# Designing a minibinder for nicotinamide-nucleotide adenylyltransferase

The target is nicotinamide-nucleotide adenylyltransferase from Nitrososphaeria, an enzyme of NAD biosynthesis.

Target sequence, possibly a single domain: MTTSLEAAAMIGRFQPFHLGHLELVRQILNEKEEIIILVGSSQANYTPKNPFTAGERLWMIRDTLIESKIDMSRVFLVNVTDDENNSRWFSNIKSMSPPFKVLYTGNNFVINLLKSETVLIREPKLFQENILKGSVIRKLILENSPKWQELVSKSVRKIFVEINAVERIRNIYQTWTDSPFSGANK

Starting binder, 65 residues: SYLGLSSQQIYDLMGIAYGALYILNAPLEEDPDVEETFEIYSNFDTLYKMLFEIWRYHPEDDDDF

The predicted pose of the binder on its target:
């Protein structure tokens, strides 16, 4: 006889996983037995908004949670691809994920998409939401500010060295801002 | 939000601006001294870079939750 999982989900791109994400993981695990971490836009990589592969993001999440003493037997990691069709998007999540009845999100698009579904939406209590953002971290890297290092775990910093993340982000930015006519770049 | 446009709408405008740069590149590589062509190219180059900055920091897309 099988019982339902007492799991809640969170969703993010994790580009990269940061301390605000970690605080939300802790918040959820204080309320639920298990968490499902849905890694959104998992097909996207090597772009300005999505510099890291899904595999690298899973690596960052796992190592940060282990470093933080999270019982990994309570954690599911699930990749989610984008889909132009909103109904197909959620159907794919349900197919790829263990069952969940609660989703922690403050994203109005996700909330409106799911209002006709039986999943319960809870708005997370965000920690330092003006600073702990992927875009802020990527911006600090482009500005050569070391302050981004304070926004991520030690594990994420080690992975950044391993994959040359800082150089990758800068090269992506340069590629997307290069002009086709070489005389225009001067 | 920014310009009253969604992140996708700004990305589409970036594509239009970049397409103009691509079209104008061949004439400029053949004759870079054509002032009117270079000025039009420079305007689209500026527009693309402005749109790119708006796009990559668009608040609609940076809300991970």
């Amino acid at each position: 006889m099988t019982t339902s999982l007492e799991a809640a989900a969170m969703i993010g791109r994790f580009q990269p996983f940061h301390l605000g994400h970690l605080e939300l993981v802790r918040q959820i695990l204080n309320e639920k037995e298990e968490i499902i971490i849905l890694v959104g836009s998992s097909q996207a990589n090597y772009t300005p908004k999505n510099p890291f592969t899904a595999g690298e993001r899973l690596w960052m999440i796992r190592d940060t949670l282990i470093e933080s003493k999270i019982d990994m037997s309570r954690v599911f990691l699930v990749n989610v691809t984008d889909d132009e069709n909103n109904s197909r998007w959620f159907s794919n999540i349900k197919s790829m994920s263990p069952p969940f009845k609660v989703l922690y999100t403050g994203n109005n698009f996700v909330i409106n998409l799911l209002k006709s579904e039986t999943v319960l939406i809870r708005e997370p209590k965000l920690f330092q939401e003006n600073i702990l953002k992927g875009s802020v971290i990527r911006k600090l890297i482009l500005e050569n500010s070391p302050k981004w290092q304070e926004l991520v775990s030690k594990s994420v910093r080690k992975i950044f060295v391993e994959i040359n993340a800082v150089e990758r982000i800068r090269n992506i930015y340069q590629t997307w801002t290069d002009s086709p006519f070489s005389g225009a770049n001067k | 939000s920014y310009l009253g446009l969604s992140s996708q709408q700004i990305y589409d405008l970036m594509g239009i601006a970049y397409g103009a740069l691509y079209i104008l590149n061949a004439p400029l590589e053949e004759d870079p001294d054509v002032e009117e062509t270079f000025e039009i190219y420079s305007n689209f180059d500026t527009l693309y870079k402005m749109l790119f900055e708006i796009w990559r920091y668009h608040p609609e897309d940076d809300d991970d939750f």

The site includes target P48 and K49 and the stretch from Y173 to F181, which meet the binder's two helices. The binder's acidic tail reaches a region around target R13, H21 and S135.

All structures and outcomes here are computed, so experiments might show something different. Each candidate makes one replacement in the template, meaning the best binder so far.

## 1. F52→L

Problem: Binder F52, in helix 2, rests against target P48, Y173, W176 and T177. How does leucine fare there?

Solution: Predicted binding is weaker. The candidate has no reliable modelled pose, but a smaller, nonaromatic side chain probably covers this ring-rich patch less well.

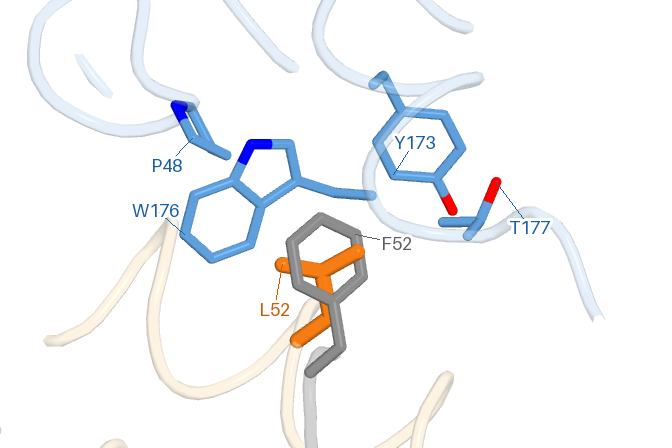
F52→L beside target P48, Y173, W176 and T177, with the old side chain gray, the new one orange and target residues blue. Dashes in these pictures mark polar contacts in a single prediction; the text goes by what most predictions agree on, which may be fewer bonds.

## 2. F52→D

Problem: What happens when aspartate replaces the same binder ring, amid target P48, Y173, W176 and T177?

Solution: The calculation disfavors it and cannot place the binder with confidence. Burying a carboxylate against largely nonpolar surface is likely to be costly.

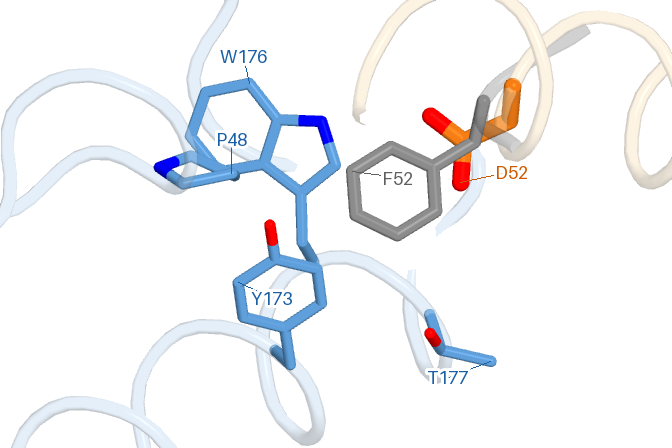
F52→D with target P48, Y173, W176 and T177.

## 3. N25→A

Problem: Binder N25, in helix 1, touches target P180 and F181 and hydrogen-bonds to the F181 backbone. What does alanine do?

Solution: Predicted binding is stronger, and N25→A enters the template. Alanine touches both residues without the hydrogen bond. Binder E29 gains a bond to the target S182 backbone, and binder Y41 replaces D45 as the partner of target S179. A methyl group may suit this nonpolar spot better than an amide.

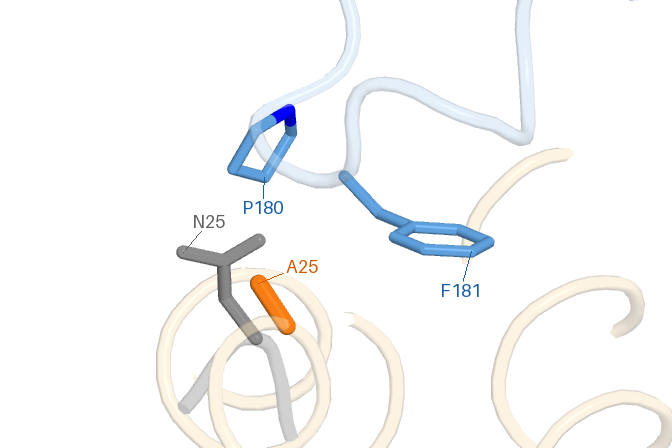
N25→A with target P180 and F181.

## 4. S7→N

Problem: In helix 1, binder S7 hydrogen-bonds to target K49. How does asparagine compare?

Solution: This candidate is disfavored by the calculation. Asparagine keeps the bond, and binder D62 adds contact with target S135, so the contacts do not explain the result.

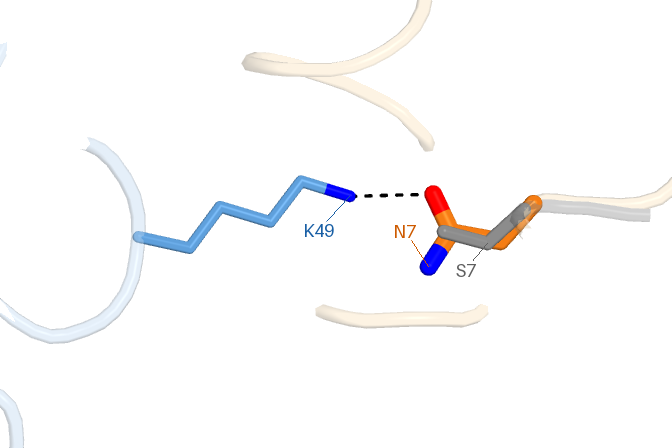
S7→N with target K49.

## 5. Y18→K

Problem: Binder Y18, in helix 1, lies against target P180. What follows from placing lysine here?

Solution: Predicted binding is about the same, and the template keeps tyrosine. Lysine hydrogen-bonds to the target D178 backbone while binder Y22 picks up contact with P180, which may offset the missing ring.

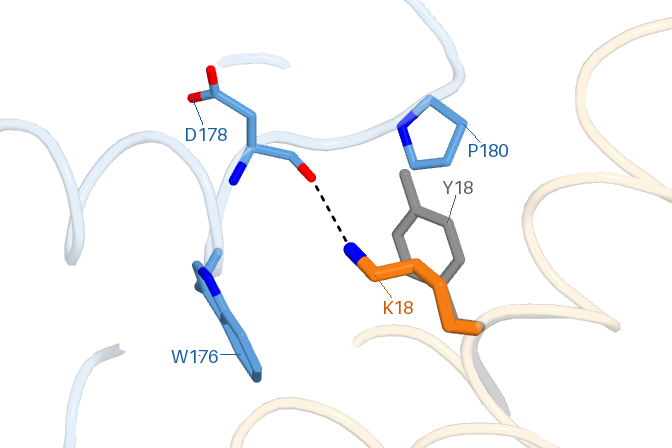
Y18→K with target W176, D178 and P180.

## 6. E53→L

Problem: Binder E53, in helix 2, forms a hydrogen bond with target Y173. What is the effect of leucine?

Solution: Predicted binding is much weaker, and no dependable pose emerges. Leucine cannot accept a hydrogen bond from the tyrosine hydroxyl, which suggests that this polar link matters.

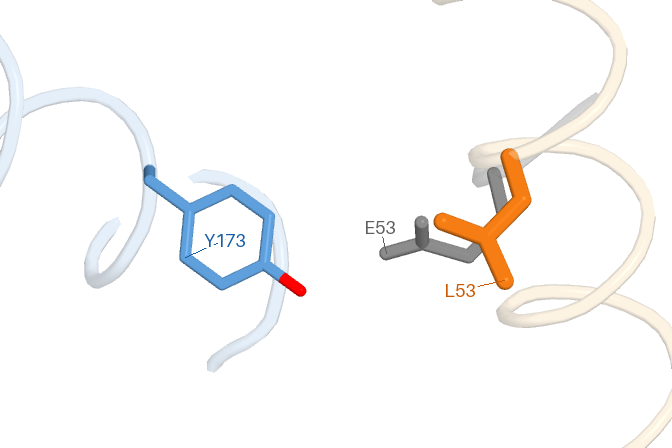
E53→L with target Y173.

## 7. D64→W

Problem: In the binder's tail, D64 hydrogen-bonds to target H21 and the backbone of target R13. How does tryptophan fare?

Solution: The calculation finds little difference, so aspartate stays. Tryptophan only grazes target H21, E129, L132 and K133. The original bonds may add little, perhaps because water competes for them.

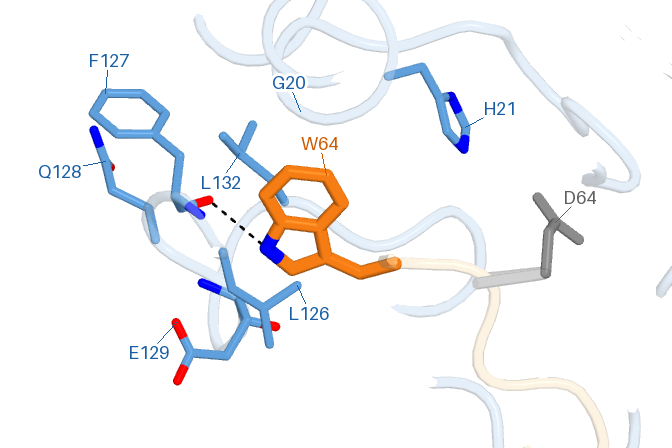
D64→W near target H21, L126, E129 and L132, with the old binder laid onto the new pose.

## 8. L28→D

Problem: Binder L28, in helix 1, sits against target F181. What does aspartate do in its place?

Solution: The calculation strongly disfavors the replacement and leaves the binder's position uncertain. A short, charged side chain is probably a poor partner for the phenyl ring.

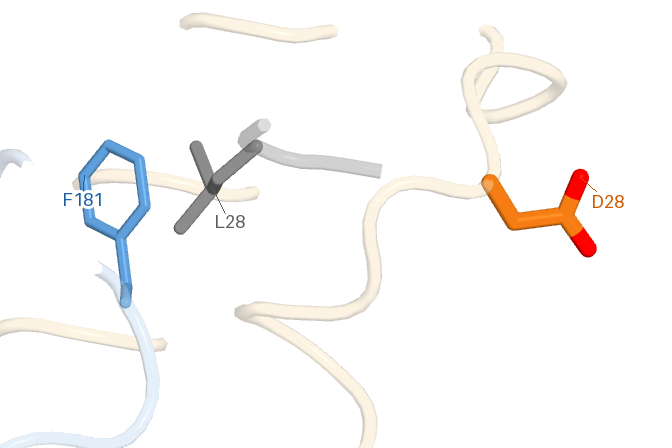
L28→D with target F181, the candidate overlaid on the template's pose.

## 9. W55→E

Problem: Binder W55, in helix 2, contacts target P48, K49 and W176, and its backbone hydrogen-bonds to that lysine. How does glutamate compare?

Solution: Predicted binding is far weaker, with no trustworthy pose. Glutamate could in principle pair with the lysine, but that apparently cannot make up for the broad indole surface.

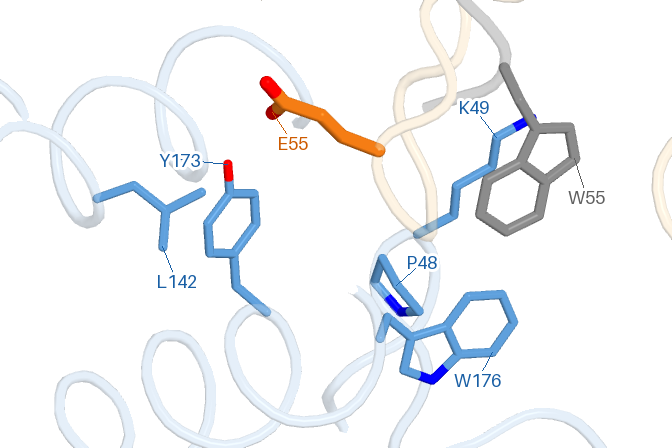
W55→E near target P48, K49 and W176, the candidate overlaid on the template's pose.

## 10. L21→A

Problem: In helix 1, binder L21 leans on target P180. What happens with alanine?

Solution: The calculation favors it, and L21→A is carried forward. Alanine hardly reaches P180, but binder Y22 now touches that proline. Binder D45 and the binder's own K49 hydrogen-bond to target S179 in place of binder Y41. Less bulk may let this target loop settle more comfortably against the helices.

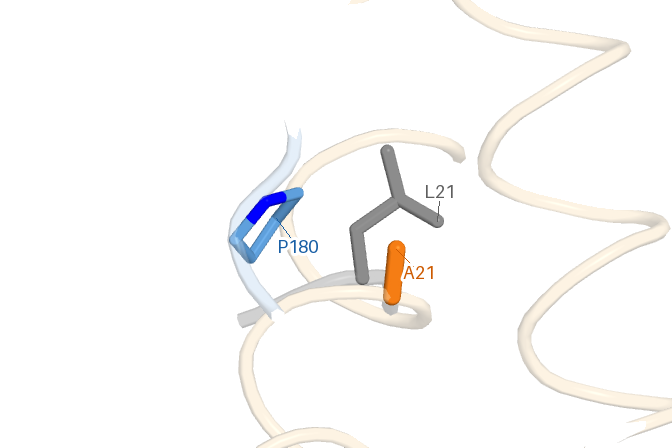
L21→A with target P180.

## 11. F52→S

Problem: Binder F52 still meets target P48, Y173, W176 and T177 in this template. What is the effect of serine?

Solution: Predicted binding becomes much weaker, and the complex cannot be modelled reliably. A small polar side chain presumably leaves the ring's space unfilled.

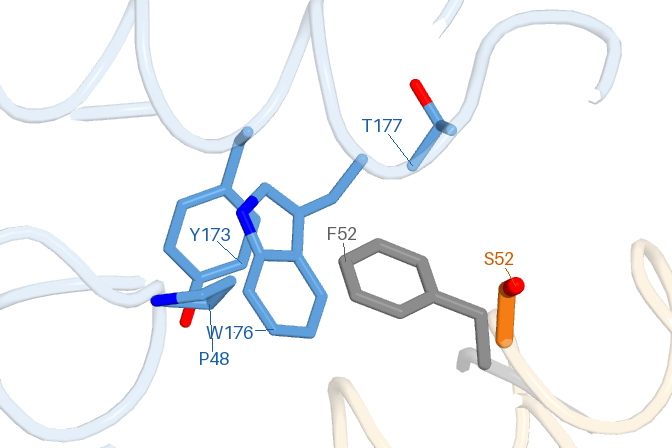
F52→S with target P48, Y173, W176 and T177.

## 12. E29→Q

Problem: Binder E29, in helix 1, touches target F181 and hydrogen-bonds to the side chain and backbone of target S182. How does glutamine fare?

Solution: Predicted binding is essentially unchanged, and the template retains glutamate. Glutamine keeps the F181 contact but loses the S182 bonds, while binder D62 loses its salt bridge to target K133. These polar links seem to contribute little.

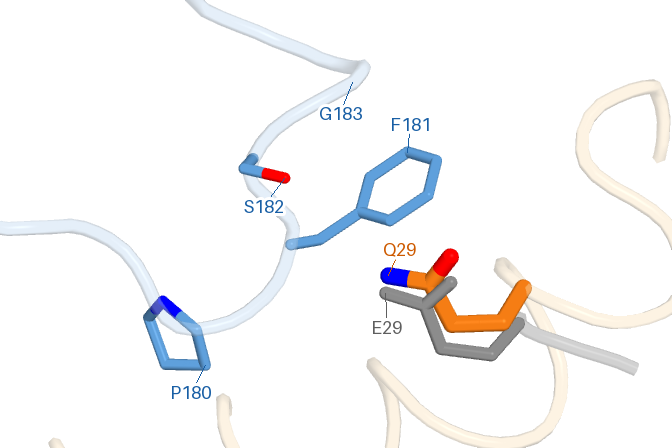
E29→Q with target P180, F181, S182 and G183.

## 13. F52→M

Problem: What follows when methionine replaces binder F52 against target P48, Y173, W176 and T177?

Solution: The candidate is heavily disfavored by the calculation and lacks a convincing pose. Methionine, like leucine, is nonpolar, so the patch appears to need the size and flat shape of a ring as well as hydrophobicity.

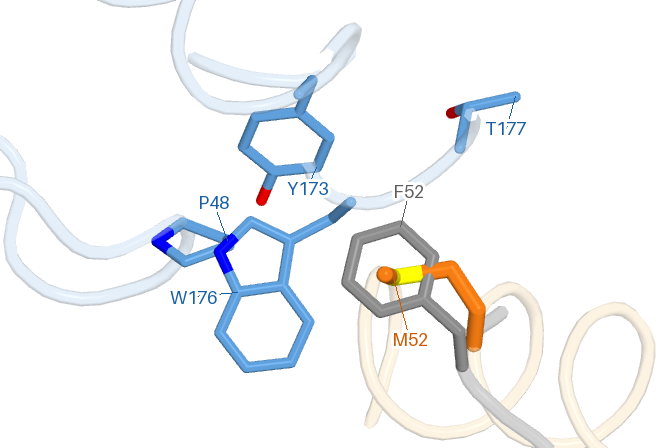
F52→M with target P48, Y173, W176 and T177.

## 14. L28→R

Problem: Binder L28 makes a nonpolar contact with target F181. How does arginine compare?

Solution: Much weaker binding is predicted, and the pose is unresolved. Arginine can stack on aromatic rings, but this result and the aspartate one suggest that neither charge suits the position.

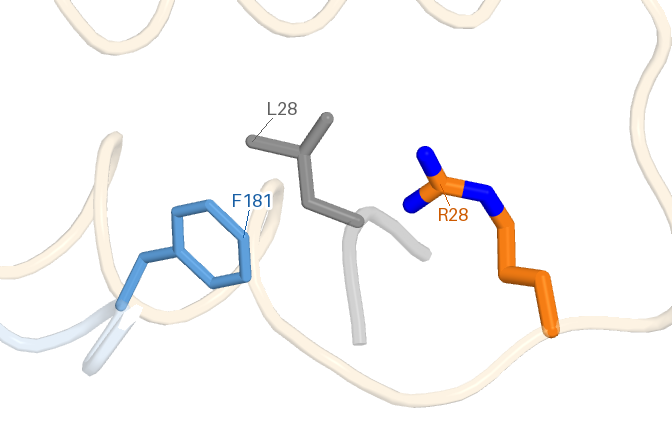
L28→R with target F181, the candidate overlaid on the template's pose.

## 15. R56→L

Problem: Binder R56, in helix 2, lies against target Y173. What does leucine do?

Solution: Predicted binding is stronger, so R56→L joins the template. Leucine touches target P48 as well as Y173, plausibly extending the nonpolar cluster around binder F52 and W55. That seems to outweigh losing binder M14's contact with target W176 and binder F65's backbone bond to target N107.

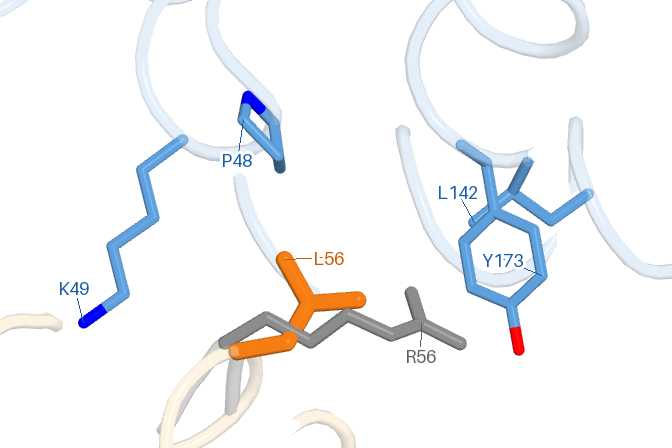
R56→L with target P48, K49, L142 and Y173.

## 16. W55→E

Problem: With leucine now beside it, binder W55 still contacts target P48, K49 and W176 and keeps its backbone bond to the lysine. How does glutamate fare in this setting?

Solution: The calculation again strongly disfavors it and yields no reliable pose. The neighboring leucine apparently cannot stand in for the indole.

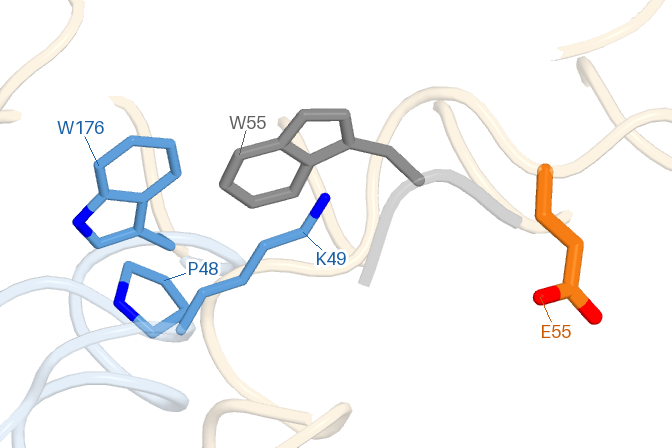
W55→E with target P48, K49 and W176, the candidate overlaid on the template's pose.

## 17. W55→H

Problem: What happens when histidine takes the place of binder W55 against target P48, K49 and W176?

Solution: Predicted binding is weaker. Histidine keeps the contact and backbone bond with target K49 but loses P48 and W176, although binder M14 regains contact with W176. The smaller, more polar ring probably cannot span the patch.

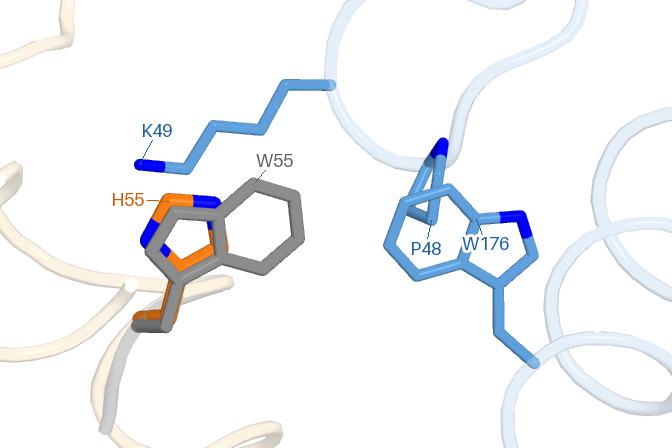
W55→H with target P48, K49 and W176.

## 18. L28→M

Problem: Binder L28 presents a branched side chain to target F181. What is the effect of unbranched methionine?

Solution: The replacement is disfavored by the calculation, and leucine stays. Methionine still touches F181, while binder E29 loses its bonds to target S182. Those bonds seem dispensable in candidate 12, so methionine's shape and greater flexibility may be the likelier cause.

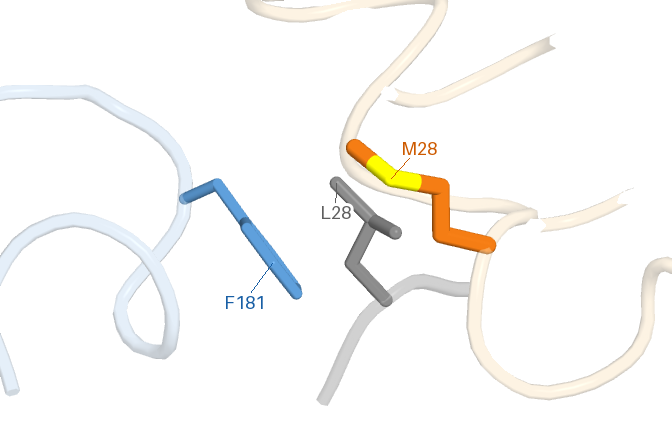
L28→M with target F181.

## What the target wants

The best design carries L21→A/N25→A/R56→L, and its predicted binding is far stronger than that of the starting binder, with a confidently modelled interface.

Its sequence: SYLGLSSQQIYDLMGIAYGAAYILAAPLEEDPDVEETFEIYSNFDTLYKMLFEIWLYHPEDDDDF

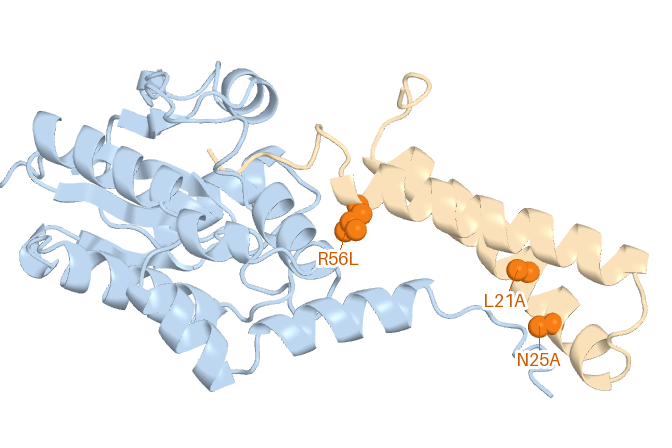
The whole final complex, with the target pale blue, the binder pale orange and the side chains of L21→A/N25→A/R56→L as orange spheres.

On binder helix 2, the predictions favor large aromatics at F52 and W55 and a nonpolar L56, together covering target P48, Y173 and W176. They also favor keeping binder E53 as a hydrogen-bond partner for target Y173.

On binder helix 1, they favor small alanines at 21 and 25 beside target P180, leucine at 28 against target F181, and serine over asparagine at 7. Binder positions 18, 29 and 64 each tolerate the one replacement tried, without predicted gain.

The calculations argue against smaller or nonaromatic side chains at binder positions 52 and 55, leucine at 53, and either charge at 28, where even methionine falls short of leucine.